The target is an acetyltransferase from Enterobacterales.

Target sequence: MESRILKKIKRNGLSYRDYFEFILRKGGTPLLRGLACCLLNKKIAFPFFCGKKTRIIHANHINSKPFCYIGDFSYINCLSKKGVNLGRRVTIREFAWLQITSNNSEMGEGIFIGDETYIGPRCNLGAAAELKIGKRCQIGAGVSFIAENHKFEGDSNIFLQGVTRKGINIGDDCWIGNNVIILDGVTIGDGVVIGAGSVVTKDIPDNTVSVGNPARIIKHRK

Starting minibinder sequence: MSLSEKIMRAITASVLAWQNPEYEFSKEDLEAIRDVLTIVLGKERAKEQVKALRENAKASPDAQHD

All structures and changes in binding described here come from prediction, not measurement.

## Mutant 1: R9V and T12A

In the binder's first helix, Arg9 has no steady partner and Thr12 only grazes the target's Ile23. Swapping both is predicted to be advantageous, and this becomes the parent sequence. Val9 packs on target Leu6 and Ala12 on Ile5, Tyr19 and Ile23, while binder Glu5 gains a hydrogen bond to Tyr16. Smaller, nonpolar side chains probably suit this greasy surface.

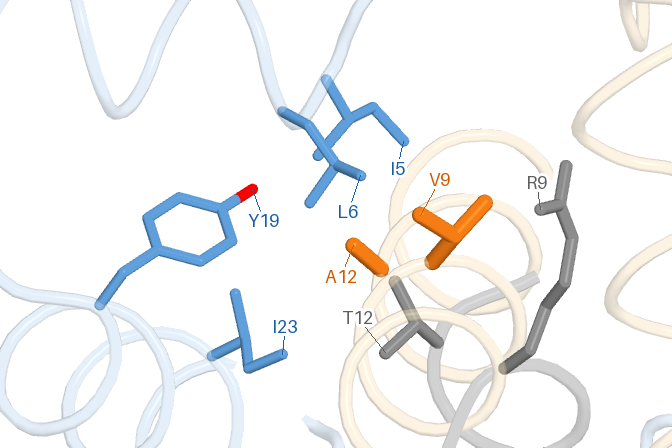
T12A and R9V beside Ile5, Leu6, Tyr19 and Ile23, with old side chains gray, new ones orange and target residues blue. These views use one predicted model apiece and draw its polar contacts as dashes; a bond that most other predictions lack is treated as absent in the text.

## Mutant 2: M1N and W18V

Binder Met1 touches target Leu6, and Trp18, in helix 1, lies against Phe49, Phe67 and Tyr69. This pair is predicted to be severely damaging. Asn1 finds no partner, and Val18 keeps its backbone hydrogen bond to target Arg89 but loses Tyr69. Valine may be too small for this aromatic cluster.

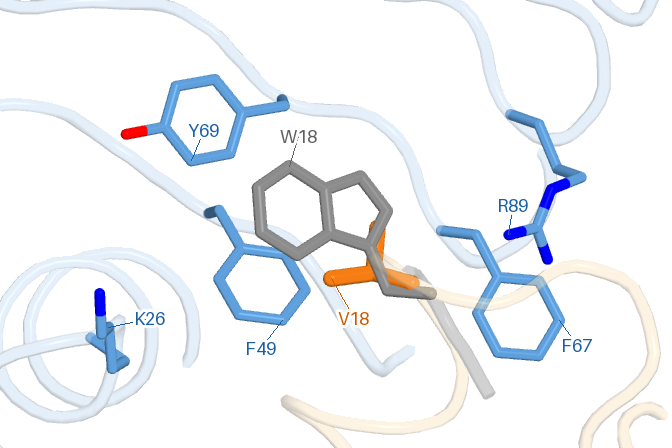
W18V among target Lys26, Phe49, Phe67, Tyr69 and Arg89.

## Mutant 3: A12S and L37I

Binder Ala12 sits against target Ile5, Tyr19 and Ile23, while Leu37, in helix 2, contacts Phe46. The prediction is that the swaps are damaging. Ser12 hydrogen-bonds to Tyr19 but loses Ile23, and Ile37 adds target Leu35. A hydroxyl may be unwelcome at 12, as with the original threonine, though Ile37 could share the blame.

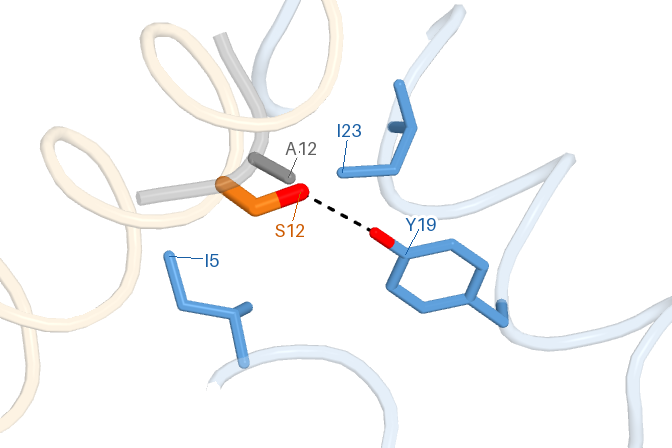
A12S beside target Ile5, Tyr19 and Ile23.

## Mutant 4: I11Y and N20K

Ile11 of binder helix 1 packs on target Phe20, Ile23 and Leu31; Asn20, in the following loop, merely brushes Arg89. Together the swaps are predicted to be damaging. Tyr11 hydrogen-bonds to the backbone of target Gly28 but gives up Phe20, and Lys20 stays peripheral. Binder residues 12, 14 and 15 also shed contacts, suggesting that the rigid ring unseats the helix.

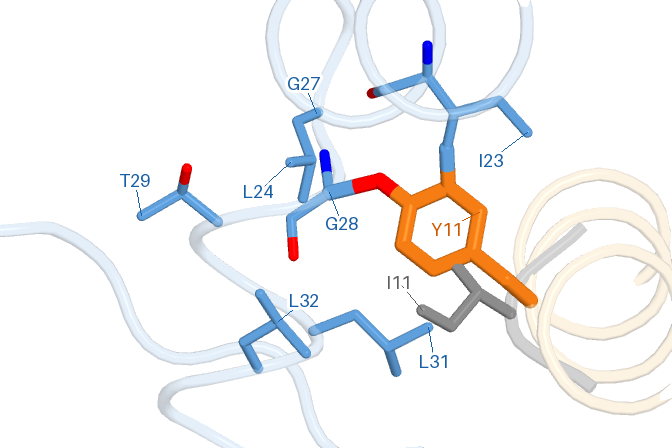
I11Y near target Ile23, Leu24, Gly28, Leu31 and Leu32.

## Mutant 5: E5V and S14I

In helix 1, binder Glu5 touches target Leu6 and hydrogen-bonds to Tyr16, and Ser14 nestles against Leu31, Phe46 and Pro47. This mutant is predicted to be damaging. Ile14 reaches no new partner, Val5 disengages, and binder Met1 and Met8 lose packing. The start of the helix seems to have lost its hold.

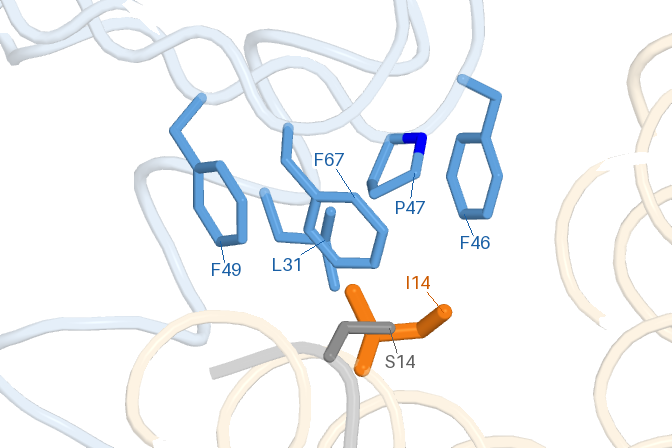
S14I against target Leu31, Phe46, Pro47, Phe49 and Phe67.

## Mutant 6: D29G and L37I

Both swaps fall in binder helix 2, where Asp29 skims target Ser3 and Ile5, and Leu37 rests on Phe46. They are predicted to be highly damaging. Ile37 again adds target Leu35, but the pose shifts and binder Met1 and Glu5 come away. Glycine and β-branched isoleucine favor helices less than the residues they replace, which may contribute.

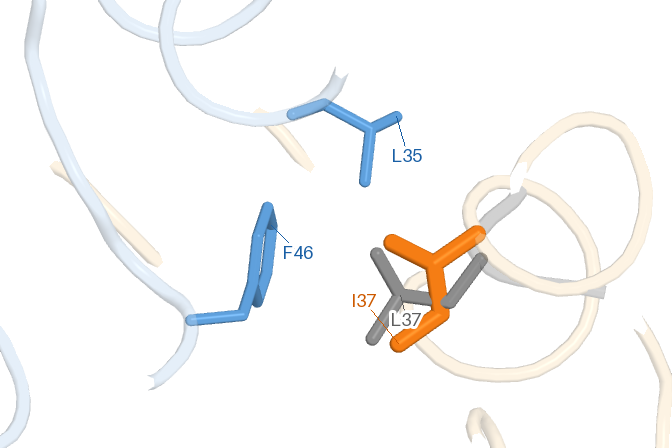
L37I near target Leu35 and Phe46, with the old binder overlaid on the new pose.

## Mutant 7: E5M and R45D

Binder Glu5 holds target Leu6 and Tyr16. Arg45, in helix 3, hydrogen-bonds to the backbone of target Cys38 and Ile44 and leans on Lys42. Replacing both is predicted to be very damaging. Met5 makes no lasting contact, and Asp45 hardly reaches Lys42. Both positions lose their hydrogen bonds; a carboxylate cannot donate to backbone carbonyls as arginine can.

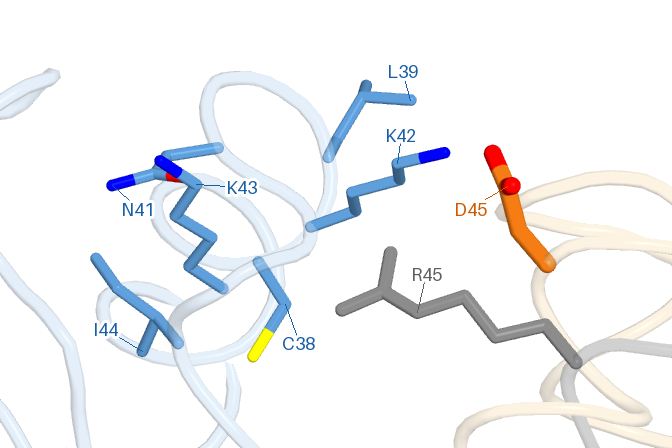
R45D beside target Cys38, Leu39, Lys42 and Ile44.

## Mutant 8: L37Y and A63T

Binder Leu37 contacts target Phe46, whereas Ala63, in the tail, has no regular partner. The combination is predicted to be severely damaging. No reliable binding mode emerges, so contacts cannot explain the result, although tyrosine may be too bulky at 37.

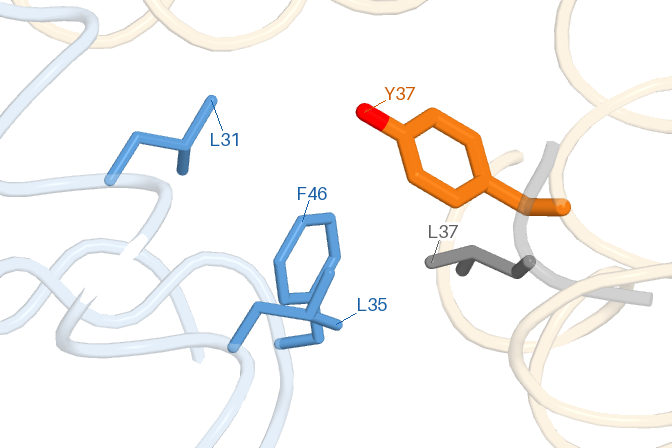
L37Y with target Leu31, Leu35 and Phe46.

## Mutant 9: A17Y and I33P

Ala17 of binder helix 1 touches target Phe67 and makes a backbone hydrogen bond to Arg89; Ile33 of helix 2 meets Phe46. Here the swaps are predicted to be highly damaging, and the binder cannot be placed with confidence. Tyrosine could crowd position 17, and proline could break helix 2.

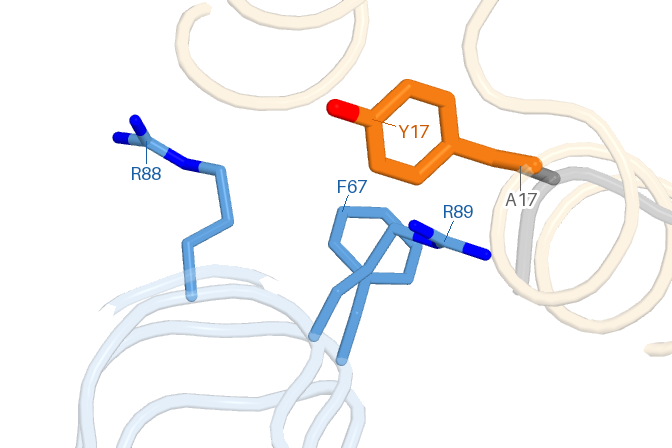
A17Y beside target Phe67, Arg88 and Arg89.

## Mutant 10: A17P and Y23R

Binder Ala17, next to target Phe67 and Arg89, is swapped along with Tyr23, a loop residue that grazes Ile5. The predicted effect is strongly damaging, again with no dependable pose. Proline lacks the amide hydrogen a helix needs and may distort the backbone facing Arg89, but the arginine swap cannot be cleared.

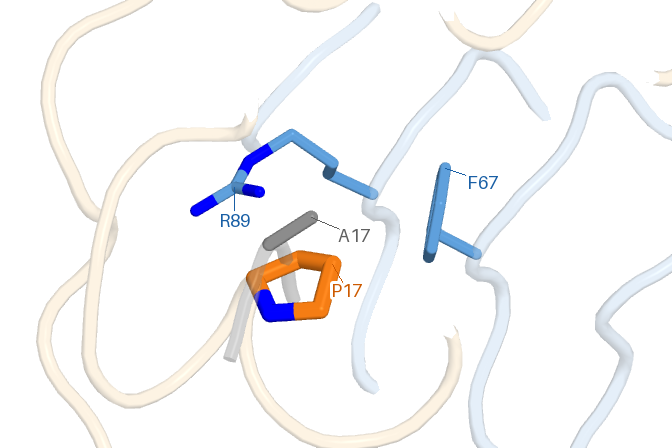
A17P next to target Phe67 and Arg89.

## Mutant 11: Q19S and L53W

Binder Gln19, ending helix 1, hydrogen-bonds to the backbone of target Lys26, and Leu53, in helix 3, covers Pro66 and Phe67. These swaps are predicted to be very damaging. Ser19 loses that bond. Trp53 packs on target Phe46, Pro47 and Phe67 and bonds to the Phe46 backbone, but binder Ser14 and Ile33 lose Phe46. The indole may displace its own neighbors.

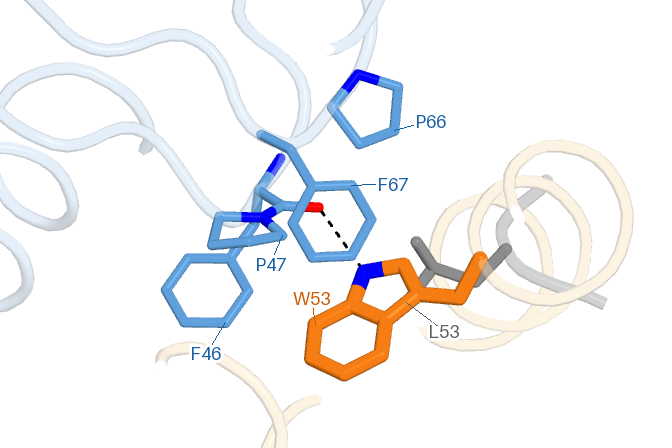
L53W among target Phe46, Pro47, Pro66 and Phe67.

## Mutant 12: W18Y and R45E

Binder Trp18 occupies the target's Phe49, Phe67 and Tyr69 cluster, and Arg45 bonds to the backbone of Cys38 and Ile44. Changing both is predicted to be damaging. Tyr18 keeps the aromatic contacts and adds a hydrogen bond to target Thr91. Glu45 still touches Lys42 but, like aspartate, loses the backbone bonds, making it the likelier culprit.

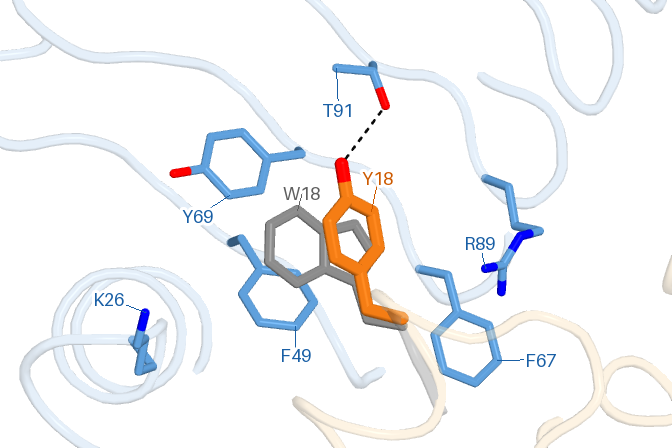
W18Y with target Phe49, Phe67, Tyr69, Arg89 and Thr91.

## Mutant 13: M8L and I11M

Along binder helix 1, Met8 contacts target Tyr16 and Tyr19, and Ile11 contacts Phe20, Ile23 and Leu31. The pair is predicted to be advantageous and is carried forward as the parent sequence. Both positions keep their partners, with Leu8 adding target Ile9 and Phe20, and Met11 adding Gly28 and Leu32. Flexible methionine apparently extends across this hydrophobic surface without the disruption seen with tyrosine.

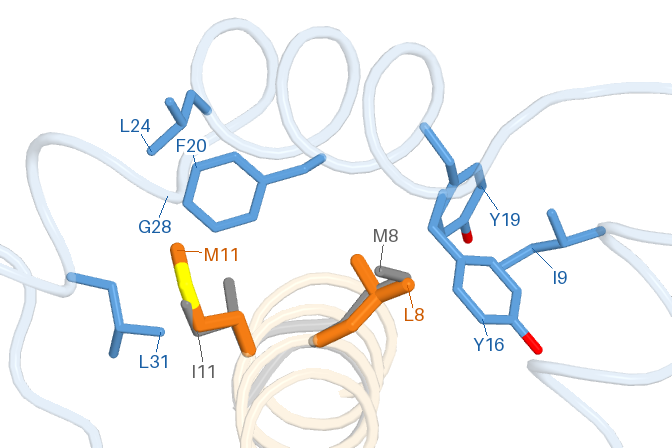
I11M and M8L against target Ile9, Tyr16, Tyr19, Phe20, Gly28 and Leu31.

## Mutant 14: Q19N and A52I

Binder Gln19 bonds to the backbone of target Lys26, while Ala52, in helix 3, makes no consistent contact. The swaps are predicted to be tolerated, with little net change, and the parent sequence stays. Asn19 preserves the hydrogen bond, and Ile52 reaches target Pro66 without evident benefit.

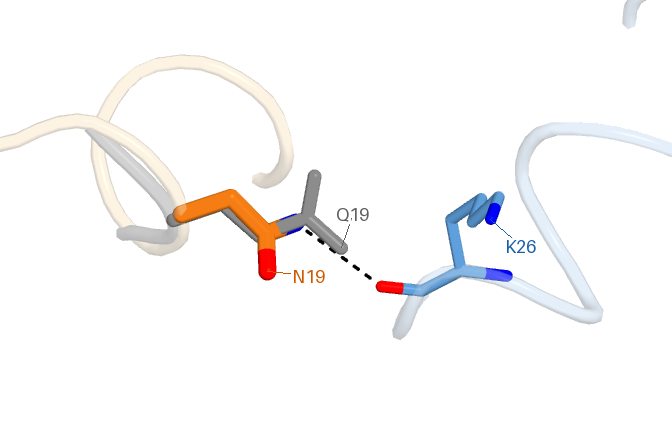
Q19N beside target Lys26.

## Mutant 15: S26T and A52I

Ser26, in the loop before binder helix 2, only brushes target Arg4, and Ala52 has no partner. This combination is predicted to be advantageous and becomes the parent sequence. Thr26 remains marginal, Ile52 packs on target Pro66, and binder Met11 and Ala57 pick up Leu24 and Phe67. Since Ile52 brought no gain alongside Asn19, the contacts do not settle which swap helps.

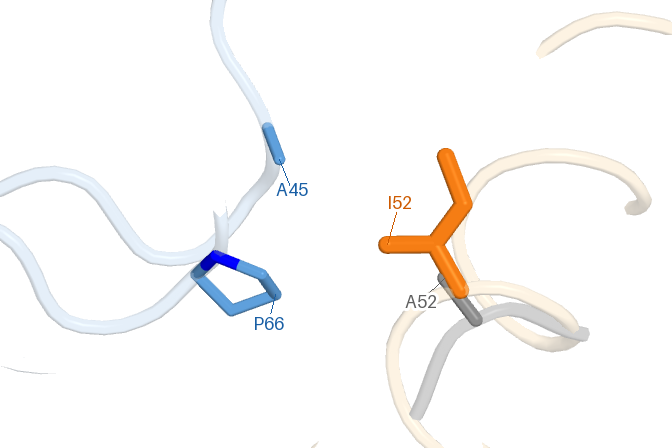
A52I near target Ala45 and Pro66.

## Mutant 16: A13V and V15S

In binder helix 1, Ala13 skims target Ile5, and Val15 packs on Ile23, Lys26 and Gly27. Swapping them is predicted to be damaging. Val13 gains target Lys8, but Ser15 touches its surroundings only loosely, and binder Met1 and Glu5 detach. Serine is probably too small and polar to replace valine here.

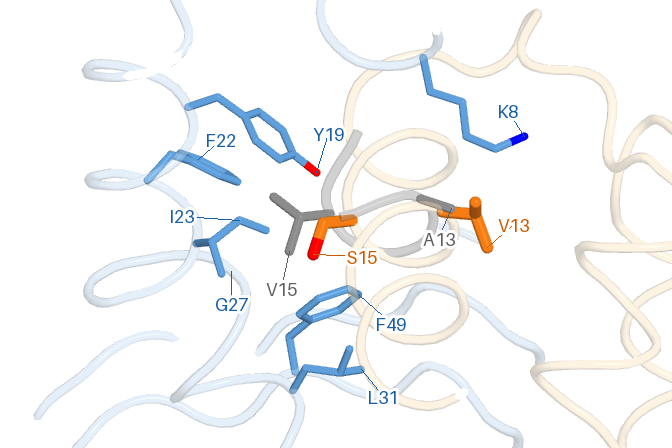
V15S and A13V near target Lys8, Tyr19, Phe22, Ile23 and Gly27.

## Mutant 17: Q19R and N56G

Binder Gln19 bonds to the backbone of target Lys26, and Asn56, ending helix 3, rests on Pro66 and Arg88. The mutant is predicted to be tolerated, about level with the parent sequence, which is retained. Arg19 keeps the bond and packs on Lys26 despite their like charges. Gly56 loses its contacts, so these may be dispensable or offset elsewhere.

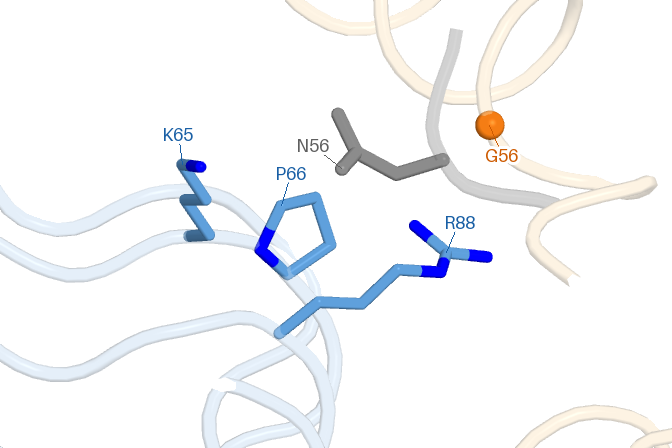
N56G beside target Lys65, Pro66 and Arg88.

## What the target wants

The best design is mutant 15, which carries M8L, R9V, I11M, T12A, S26T and A52I and is predicted to bind far better than the start.

Final sequence: MSLSEKILVAMAASVLAWQNPEYEFTKEDLEAIRDVLTIVLGKERAKEQVKILRENAKASPDAQHD

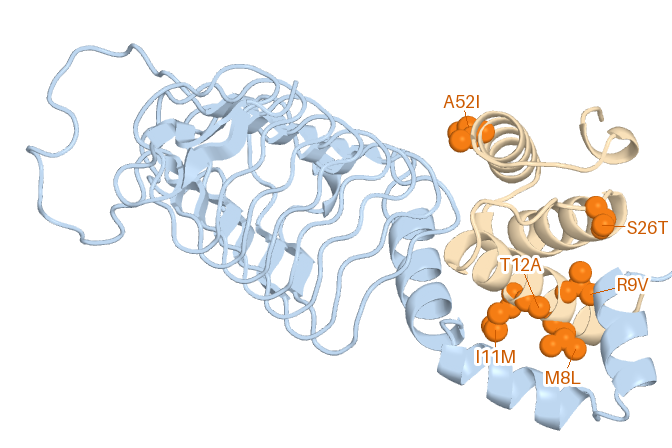
The final complex, with the target pale blue, the binder pale orange and side chains changed from the start as orange spheres.

Because swaps came in pairs, preferences at single positions are inferences. The predictions favor a nonpolar face on binder helix 1, with Leu8, Val9, flexible Met11, small Ala12 and Val15 covering the target's hydrophobic surface from Ile5 to Leu32. They also favor a large aromatic at binder position 18, against target Phe49, Phe67 and Tyr69, and retaining small Ser14 and Ala17. Binder Ile33 and Leu37 cover target Phe46, while Ile52 and Leu53 supply aliphatic packing on Pro66 and Phe67.

The favored polar anchors are binder Glu5, bonded to target Tyr16, Arg45, donating to the backbone around Cys38, and a side chain at 19 that can reach the Lys26 backbone. The predictions argue against acids at binder position 45, serine at 12 or 15, bulky rings at 11, 17, 37 or 53, and helix breakers at 17, 29 or 33. A new hydrogen bond is not enough if the surrounding packing suffers.